Student: What is the target, and where does the binder sit?

Tutor: It is a Helicobacter periplasmic protein. A 64-residue minibinder lies against a mostly helical site with basic and hydrophobic side chains, bordered by loops.

Student: The target sequence is: MYKRALVLASLAVGLAWGQDFAKLSDEELLKIAGTLPASQALNYRMEVVKRLRSLDEEHQKEFKKAFGQSARANLSKMSWKEFSHMREQVRKHLAKAKKKYSPKELEAMGLNIDICTGKERRVWCAPKSSH

The starting binder is: PLEFDFEDLTEEDQEEFEEFVEEFLENQLEKKGENLTLEDAAEYLADKFSEEAAEYFFEFLLFG

The predicted pose of the binder on its target:
């Protein structure tokens, strides 16, 4: 009984800090697509972008397809309301990063993106990647 | 299937895709409200375009 309570408290702290996505295999990384809390979403994205940039065009296509398939499987039951809330929280984290880093630094991190900043839409906006 | 290249969408193609998805979601949100699921959208995109479109939709939602 008390061990569960202590583990939950430790787990909550560990989850807030704890994901070292760089240690995951590609398969493990892809399996958790879309399951992360908003506080970890940017760190996860940074690792995914790093993996993609290390791949040739053919393997990037395969990675992106597997990513989309895993995300679909993981998020299939998520309501639009739940997703919109998560997106808003991720947008807040991105805004903080944009105050801290230059556009060039954000591009290197894979974070030079627009999560509907400057244009309010119900659909997730396409990234505004650099030239 | 429509001729979108989901690996290399032009800005015009991205806007067109977003418009289709937005129109669908607006209609479905009116009918189903907040209980509309992401899979409802994915199934529409798979039927309308392709399985690649449904997969891109999730990639786009998370990284877009």
């Amino acid at each position: 009984m008390y061990k569960r309570a202590l583990v939950l408290a430790s787990l909550a702290v560990g989850l807030a800090w704890g994901q070292d996505f760089a240690k995951l295999s590609d398969e493990e990384l892809l399996k958790i697509a879309g399951t992360l809390p908003a506080s970890q979403a940017l760190n996860y994205r940074m690792e995914v972008v790093k993996r993609l940039r290390s791949l040739d065009e053919e393997h990037q296509k395969e990675f992106k397809k597997a990513f989309g398939q895993s995300a679909r499987a993981n998020l299939s039951k998520m309501s639009w309301k739940e997703f919109s809330h998560m997106r808003e929280q991720v947008r807040k984290h991105l805004a903080k990063a944009k105050k801290k880093y230059s556009p060039k630094e954000l591009e290197a991190m894979g974070l030079n993106i627009d999560i509907c900043t400057g244009k309010e839409r119900r659909v997730w906006c396409a990234p505004k990647s650099s030239h | 299937p429509l001729e979108f290249d989901f690996e290399d969408l032009t800005e015009e193609d991205q806007e067109e895709f977003e418009e289709f998805v937005e129109e669908f979601l607006e209609n479905q949100l009116e009918k189903k409200g907040e209980n509309l699921t992401l899979e409802d959208a994915a199934e529409y995109l798979a039927d309308k375009f392709s399985e690649e479109a449904a997969e891109y939709f999730f990639e786009f939602l998370l990284f877009g």

Tutor: All structures and outcomes here are computed predictions, with no experimental confirmation.

Student: Binder L25 touches target W80, and binder E55 hydrogen-bonds to target Q69. Which binds more strongly, L25→I/E55→D or the start?

Tutor: The variant is predicted to be stronger and becomes the current lead. I25 reaches target V123 as well as W80, while D55 trades the hydrogen bond for a salt bridge with target R72. Either mutation could be responsible.

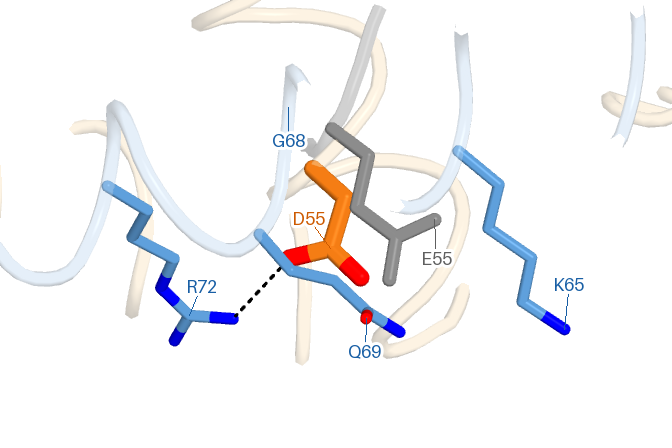
E55→D near target Q69 and R72, with the old side chain gray, the new one orange and target residues blue. Dashes in these pictures mark polar contacts in a single prediction; a bond that most other predictions lack is treated as absent in the text.

Student: Binder E39 pairs with target R72 and contacts target S76, including a backbone hydrogen bond. Does E39→G increase binding, decrease it or leave it unchanged?

Tutor: Predicted binding increases, so the mutation carries forward. The salt bridge goes, but the backbone bond survives and binder T37 adds another to S76. Glycine probably lets this segment settle closer.

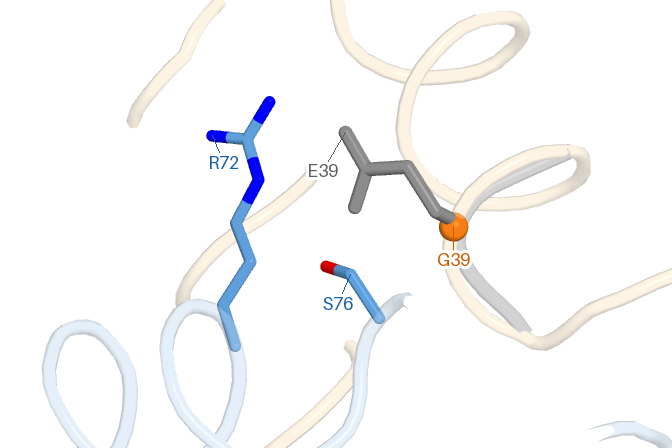
E39→G beside target R72 and S76.

Student: Binder F60 rests against target R122 and W124. Would you keep F60→Y?

Tutor: Drop it; modelled binding suffers. Y60 retains only W124, and binder E22 loses its hydrogen bond to target V123. The added hydroxyl may fit poorly against this loop.

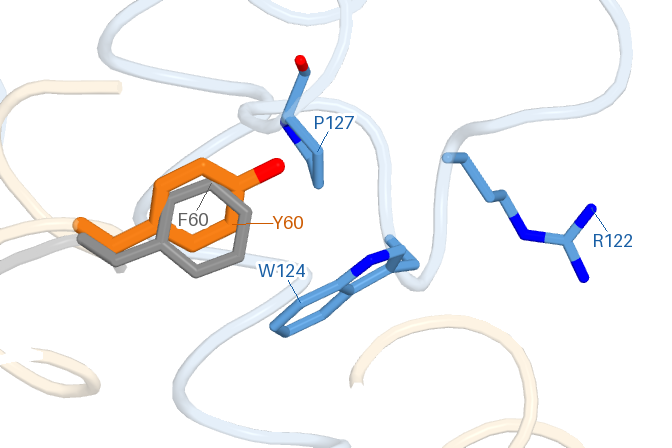
F60→Y with target R122, W124 and P127.

Student: Binder E7 grazes target K61, while binder D8 forms a salt bridge with it. Is my colleague right that E7→D/D8→S binds more poorly?

Tutor: Yes, according to the prediction. D7 pairs with target K64 and binder D5 takes over K61, but S8 has no stable contact. The replacement bridges apparently fail to compensate.

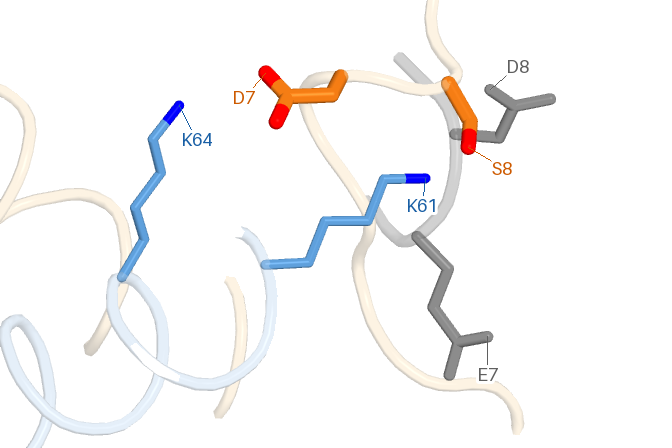
E7→D/D8→S near target K61 and K64, with the old binder overlaid on the new pose.

Student: Binder E22 pairs with target R122 and hydrogen-bonds to V123; binder F60 touches R122 and W124. Is E22→Y/F60→D an improvement or a regression?

Tutor: A predicted regression. Y22 moves to target P127, and D60 touches only W124. Both let go of R122, which plausibly explains the loss.

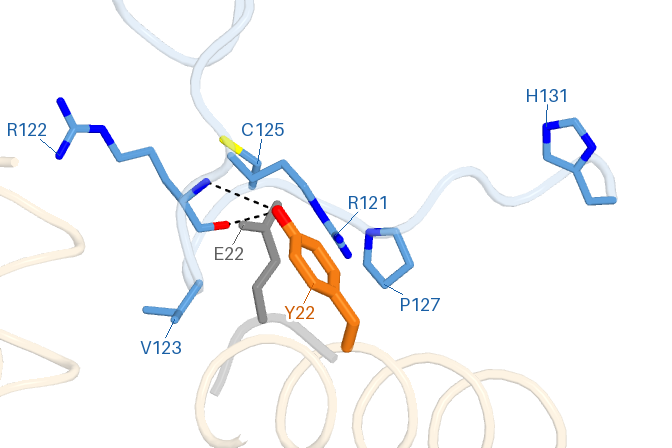
E22→Y among target R122, V123 and P127.

Student: Binder D8 pairs with target K61, and binder F63 sits against target R45, V48, V49 and F67. How does D8→N/F63→M rank against the current lead?

Tutor: They look equivalent in the prediction, so the lead stays. N8 hydrogen-bonds to K61. M63 loses V49 but keeps the others and adds a backbone hydrogen bond to R45, suggesting a flexible hydrophobic side chain can replace the ring.

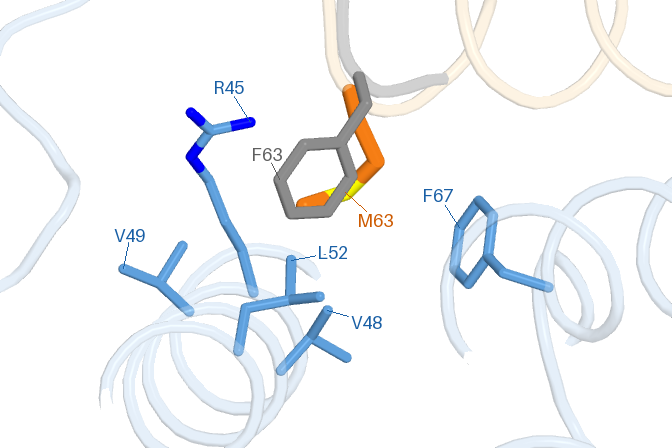
F63→M with target R45, V48, V49 and F67.

Student: Binder L29 leans on target W80. How would you classify L29→Q?

Tutor: Computed binding decreases. Q29 only brushes W80, and a polar amide is probably a poorer cover for tryptophan than leucine is.

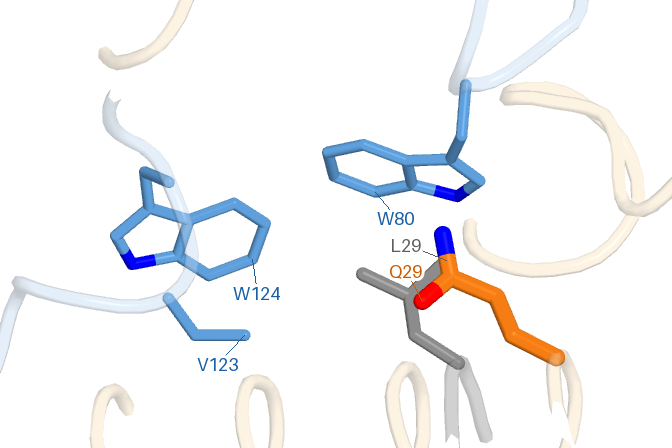
L29→Q near target W80, V123 and W124.

Student: Binder L61 nestles among target W80, F83 and W124, and binder D8 still pairs with target K61. Keep or drop D8→S/L61→W?

Tutor: Drop it; predicted binding suffers greatly. S8 loses its bridge, and the pose shifts. W61 keeps F83 but leaves both tryptophans for target G34, L75, M86 and R87. It may be too bulky for leucine's place, though its effect isn't isolated.

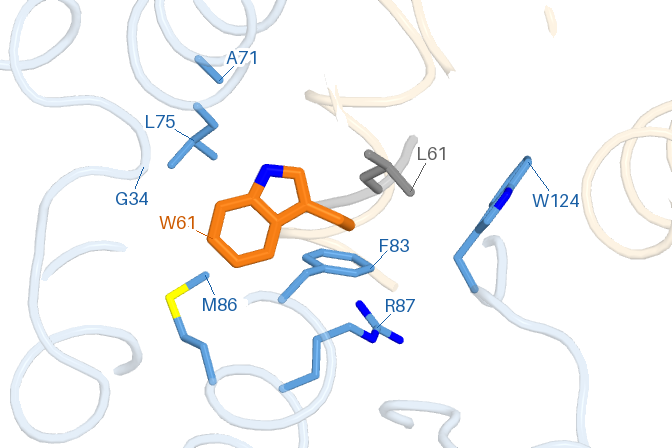
L61→W among target G34, L75, F83, M86, R87 and W124.

Student: Binder E34 makes backbone hydrogen bonds with target W80 and K81, and binder F58 covers target A71, R72 and L75. My colleague expects E34→D/F58→L to bind more poorly. Is that so?

Tutor: Yes, it is modelled as far weaker. D34 keeps only the K81 bond, while L58 touches the same three residues. Losing the broad aromatic face may matter, but these contacts don't explain so large a drop.

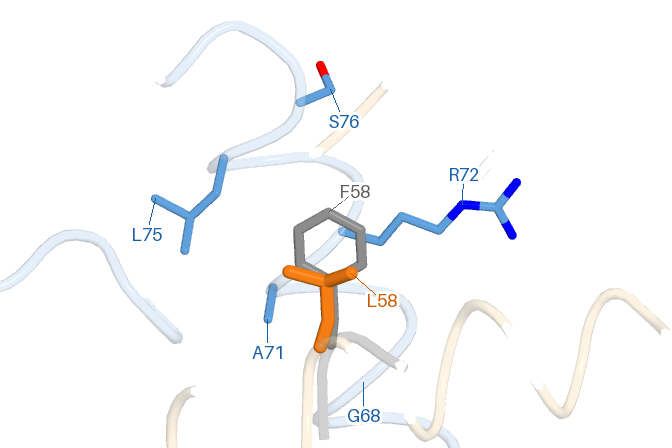
F58→L against target A71, R72 and L75.

Student: Binder A46 skims target R72, and binder E51 forms a salt bridge with it. Is A46→P/E51→R a step forward or back?

Tutor: A large step back in predicted binding. P46 has no lasting contact, and R51 hardly reaches R72. Like charges probably repel, and proline may also distort the binder's second helix.

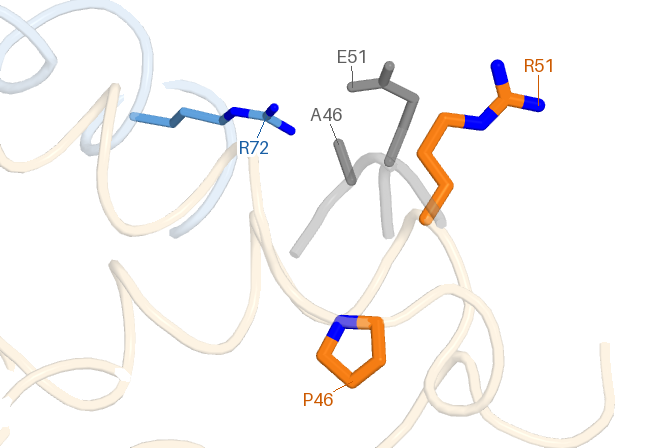
A46→P/E51→R around target R72.

Student: Binder E34 holds the backbone of target W80 and K81; binder D55 touches target Q69 and pairs with R72. Which is stronger, E34→D/D55→E or the current lead?

Tutor: The variant appears stronger in the prediction and takes the lead. D34 keeps both backbone bonds and now also presses against W80. The restored E55 gives up R72, touches target G68 and hydrogen-bonds to Q69. Neither mutation is isolated, but D34 seems acceptable, which casts suspicion on F58→L in the earlier pair.

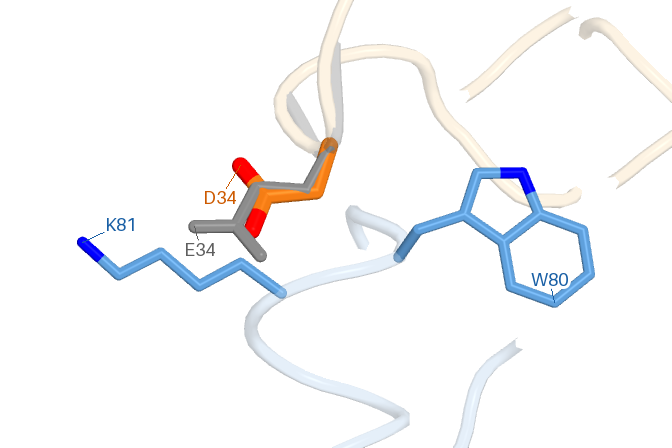
E34→D beside target W80 and K81.

Student: Binder G39 shares a backbone hydrogen bond with target S76. What does G39→T do to binding?

Tutor: Predicted binding decreases sharply. T39 still hydrogen-bonds to S76, but the backbone-to-backbone pairing is gone, as are the salt bridges of binder E7 and D8. Since glycine also beats glutamate, there seems to be little room for a side chain.

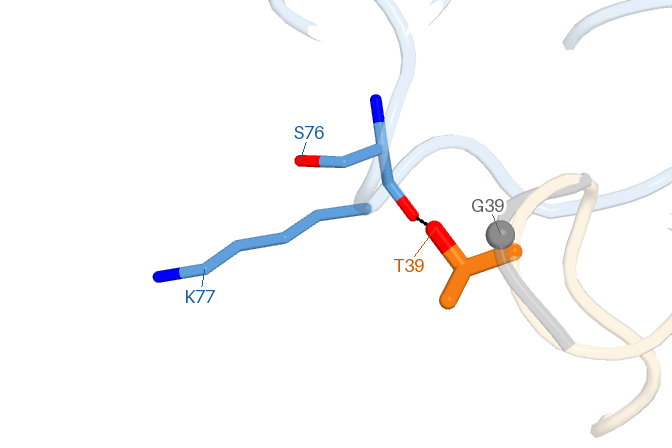
G39→T next to target S76 and K77.

Student: In the current lead, binder E7 pairs with target K65, and binder F63 touches target R45, V48 and F67. Is E7→S/F63→M worth keeping?

Tutor: Either way; modelled binding hardly shifts, and the lead stands. S7 loses the bridge, but binder E52 picks up K65, perhaps compensating. M63 again covers those three residues.

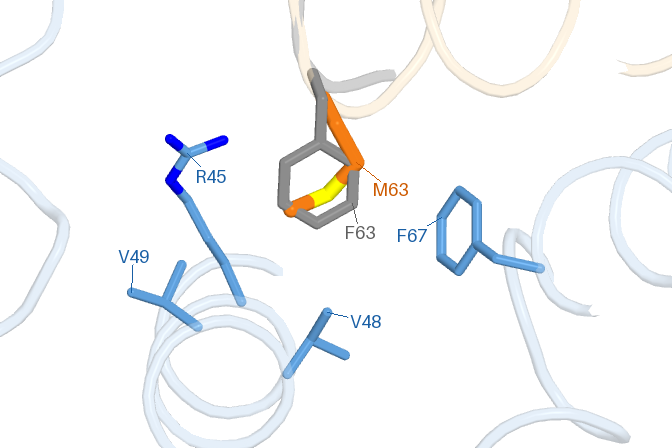
F63→M against target R45, V48 and F67.

Student: Binder L29 contacts target W80, and binder E55 hydrogen-bonds to target Q69. Does L29→M/E55→Q weaken binding, as my colleague suspects?

Tutor: Yes, the predicted loss is large. M29 scarcely meets W80, and Q55 stays against target G68 and Q69 without the hydrogen bond. Looser packing and a lost negative charge on this basic surface could both contribute.

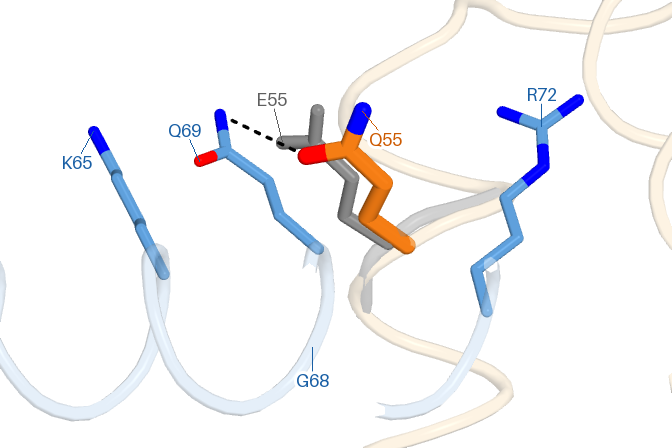
E55→Q with target K65, G68, Q69 and R72.

Student: Binder E7 pairs with target K65, while binder L38 tucks among target M78, W80 and F83. Is E7→L/L38→D an improvement or a regression?

Tutor: A severe predicted regression. No reliable pose emerges, so the new contacts are unknown. Burying aspartate's charge among hydrophobic residues is the likelier cause, since serine at binder position 7 appears tolerable.

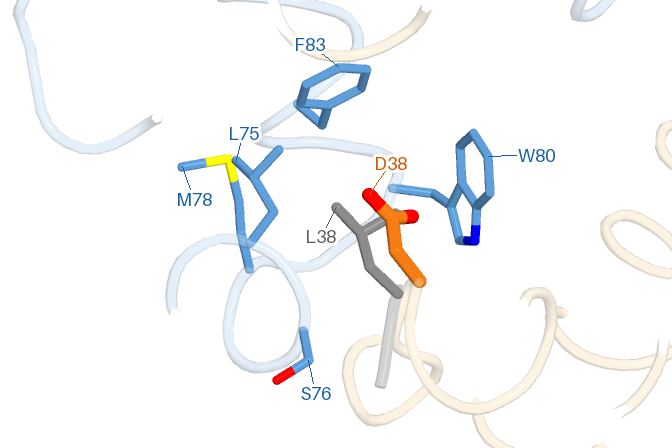
L38→D with target M78, W80 and F83.

Student: Binder E18 has no stable target contact, and binder N35 just brushes target S79 and K81. How does E18→K/N35→G rank?

Tutor: The current lead is predicted to bind far more strongly. K18 puts a positive charge near target R122, G35 loses touch, and binder D34 releases target W80. Repulsion and a floppier loop are both plausible causes.

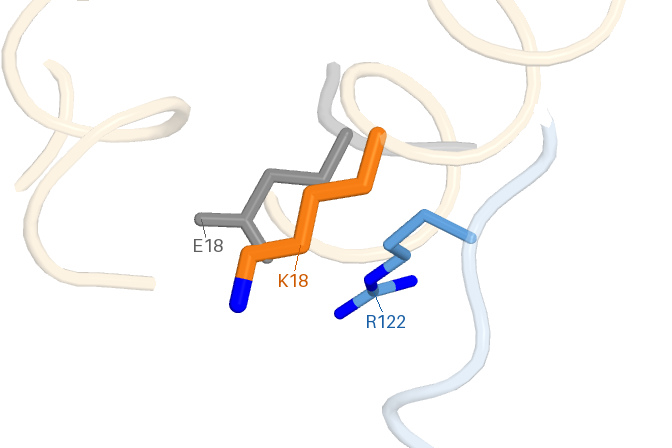
E18→K near target R122.

Student: Which design is best overall?

Tutor: The one carrying L25→I/E34→D/E39→G, with position 55 back to glutamate. It is predicted to bind far better than the start, with a confidently modelled interface.

Its sequence is: PLEFDFEDLTEEDQEEFEEFVEEFIENQLEKKGDNLTLGDAAEYLADKFSEEAAEYFFEFLLFG

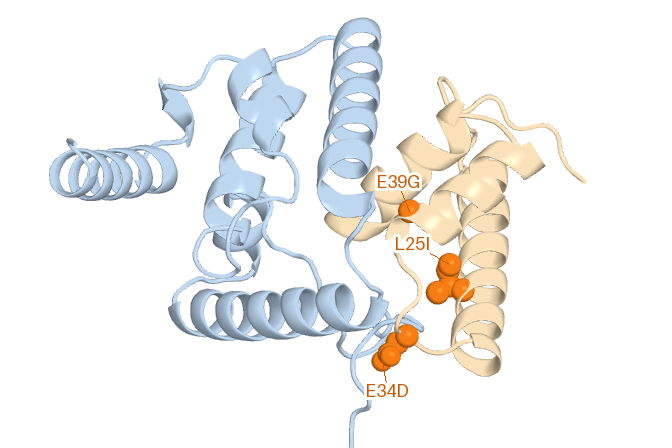
The final complex, with the target pale blue, the binder pale orange and side chains that differ from the start as orange spheres.

Student: So what does this target want from a binder?

Tutor: The predictions favor a hydrophobic center. Binder I25, L29, L38 and L61 surround target W80, while binder F58 lies along the helix bearing target R72 and binder F60 meets target R122 and W124. Binder position 63 accepts phenylalanine or methionine.

They also favor backbone pairing from binder D34 through G39, with glycine facing target S76, and an acidic rim: binder E22 by target R122, binder E51 by target R72, and either acid at binder position 55. The bridges at binder positions 7 and 8 seem more negotiable.

On the binder, single mutations argue against threonine or glutamate at 39, glutamine at 29 and tyrosine at 60. Paired mutations suggest, less certainly, avoiding charge at 38, extra bulk at 61, a smaller residue at 58, proline in the second helix and positive charges facing the target's arginines.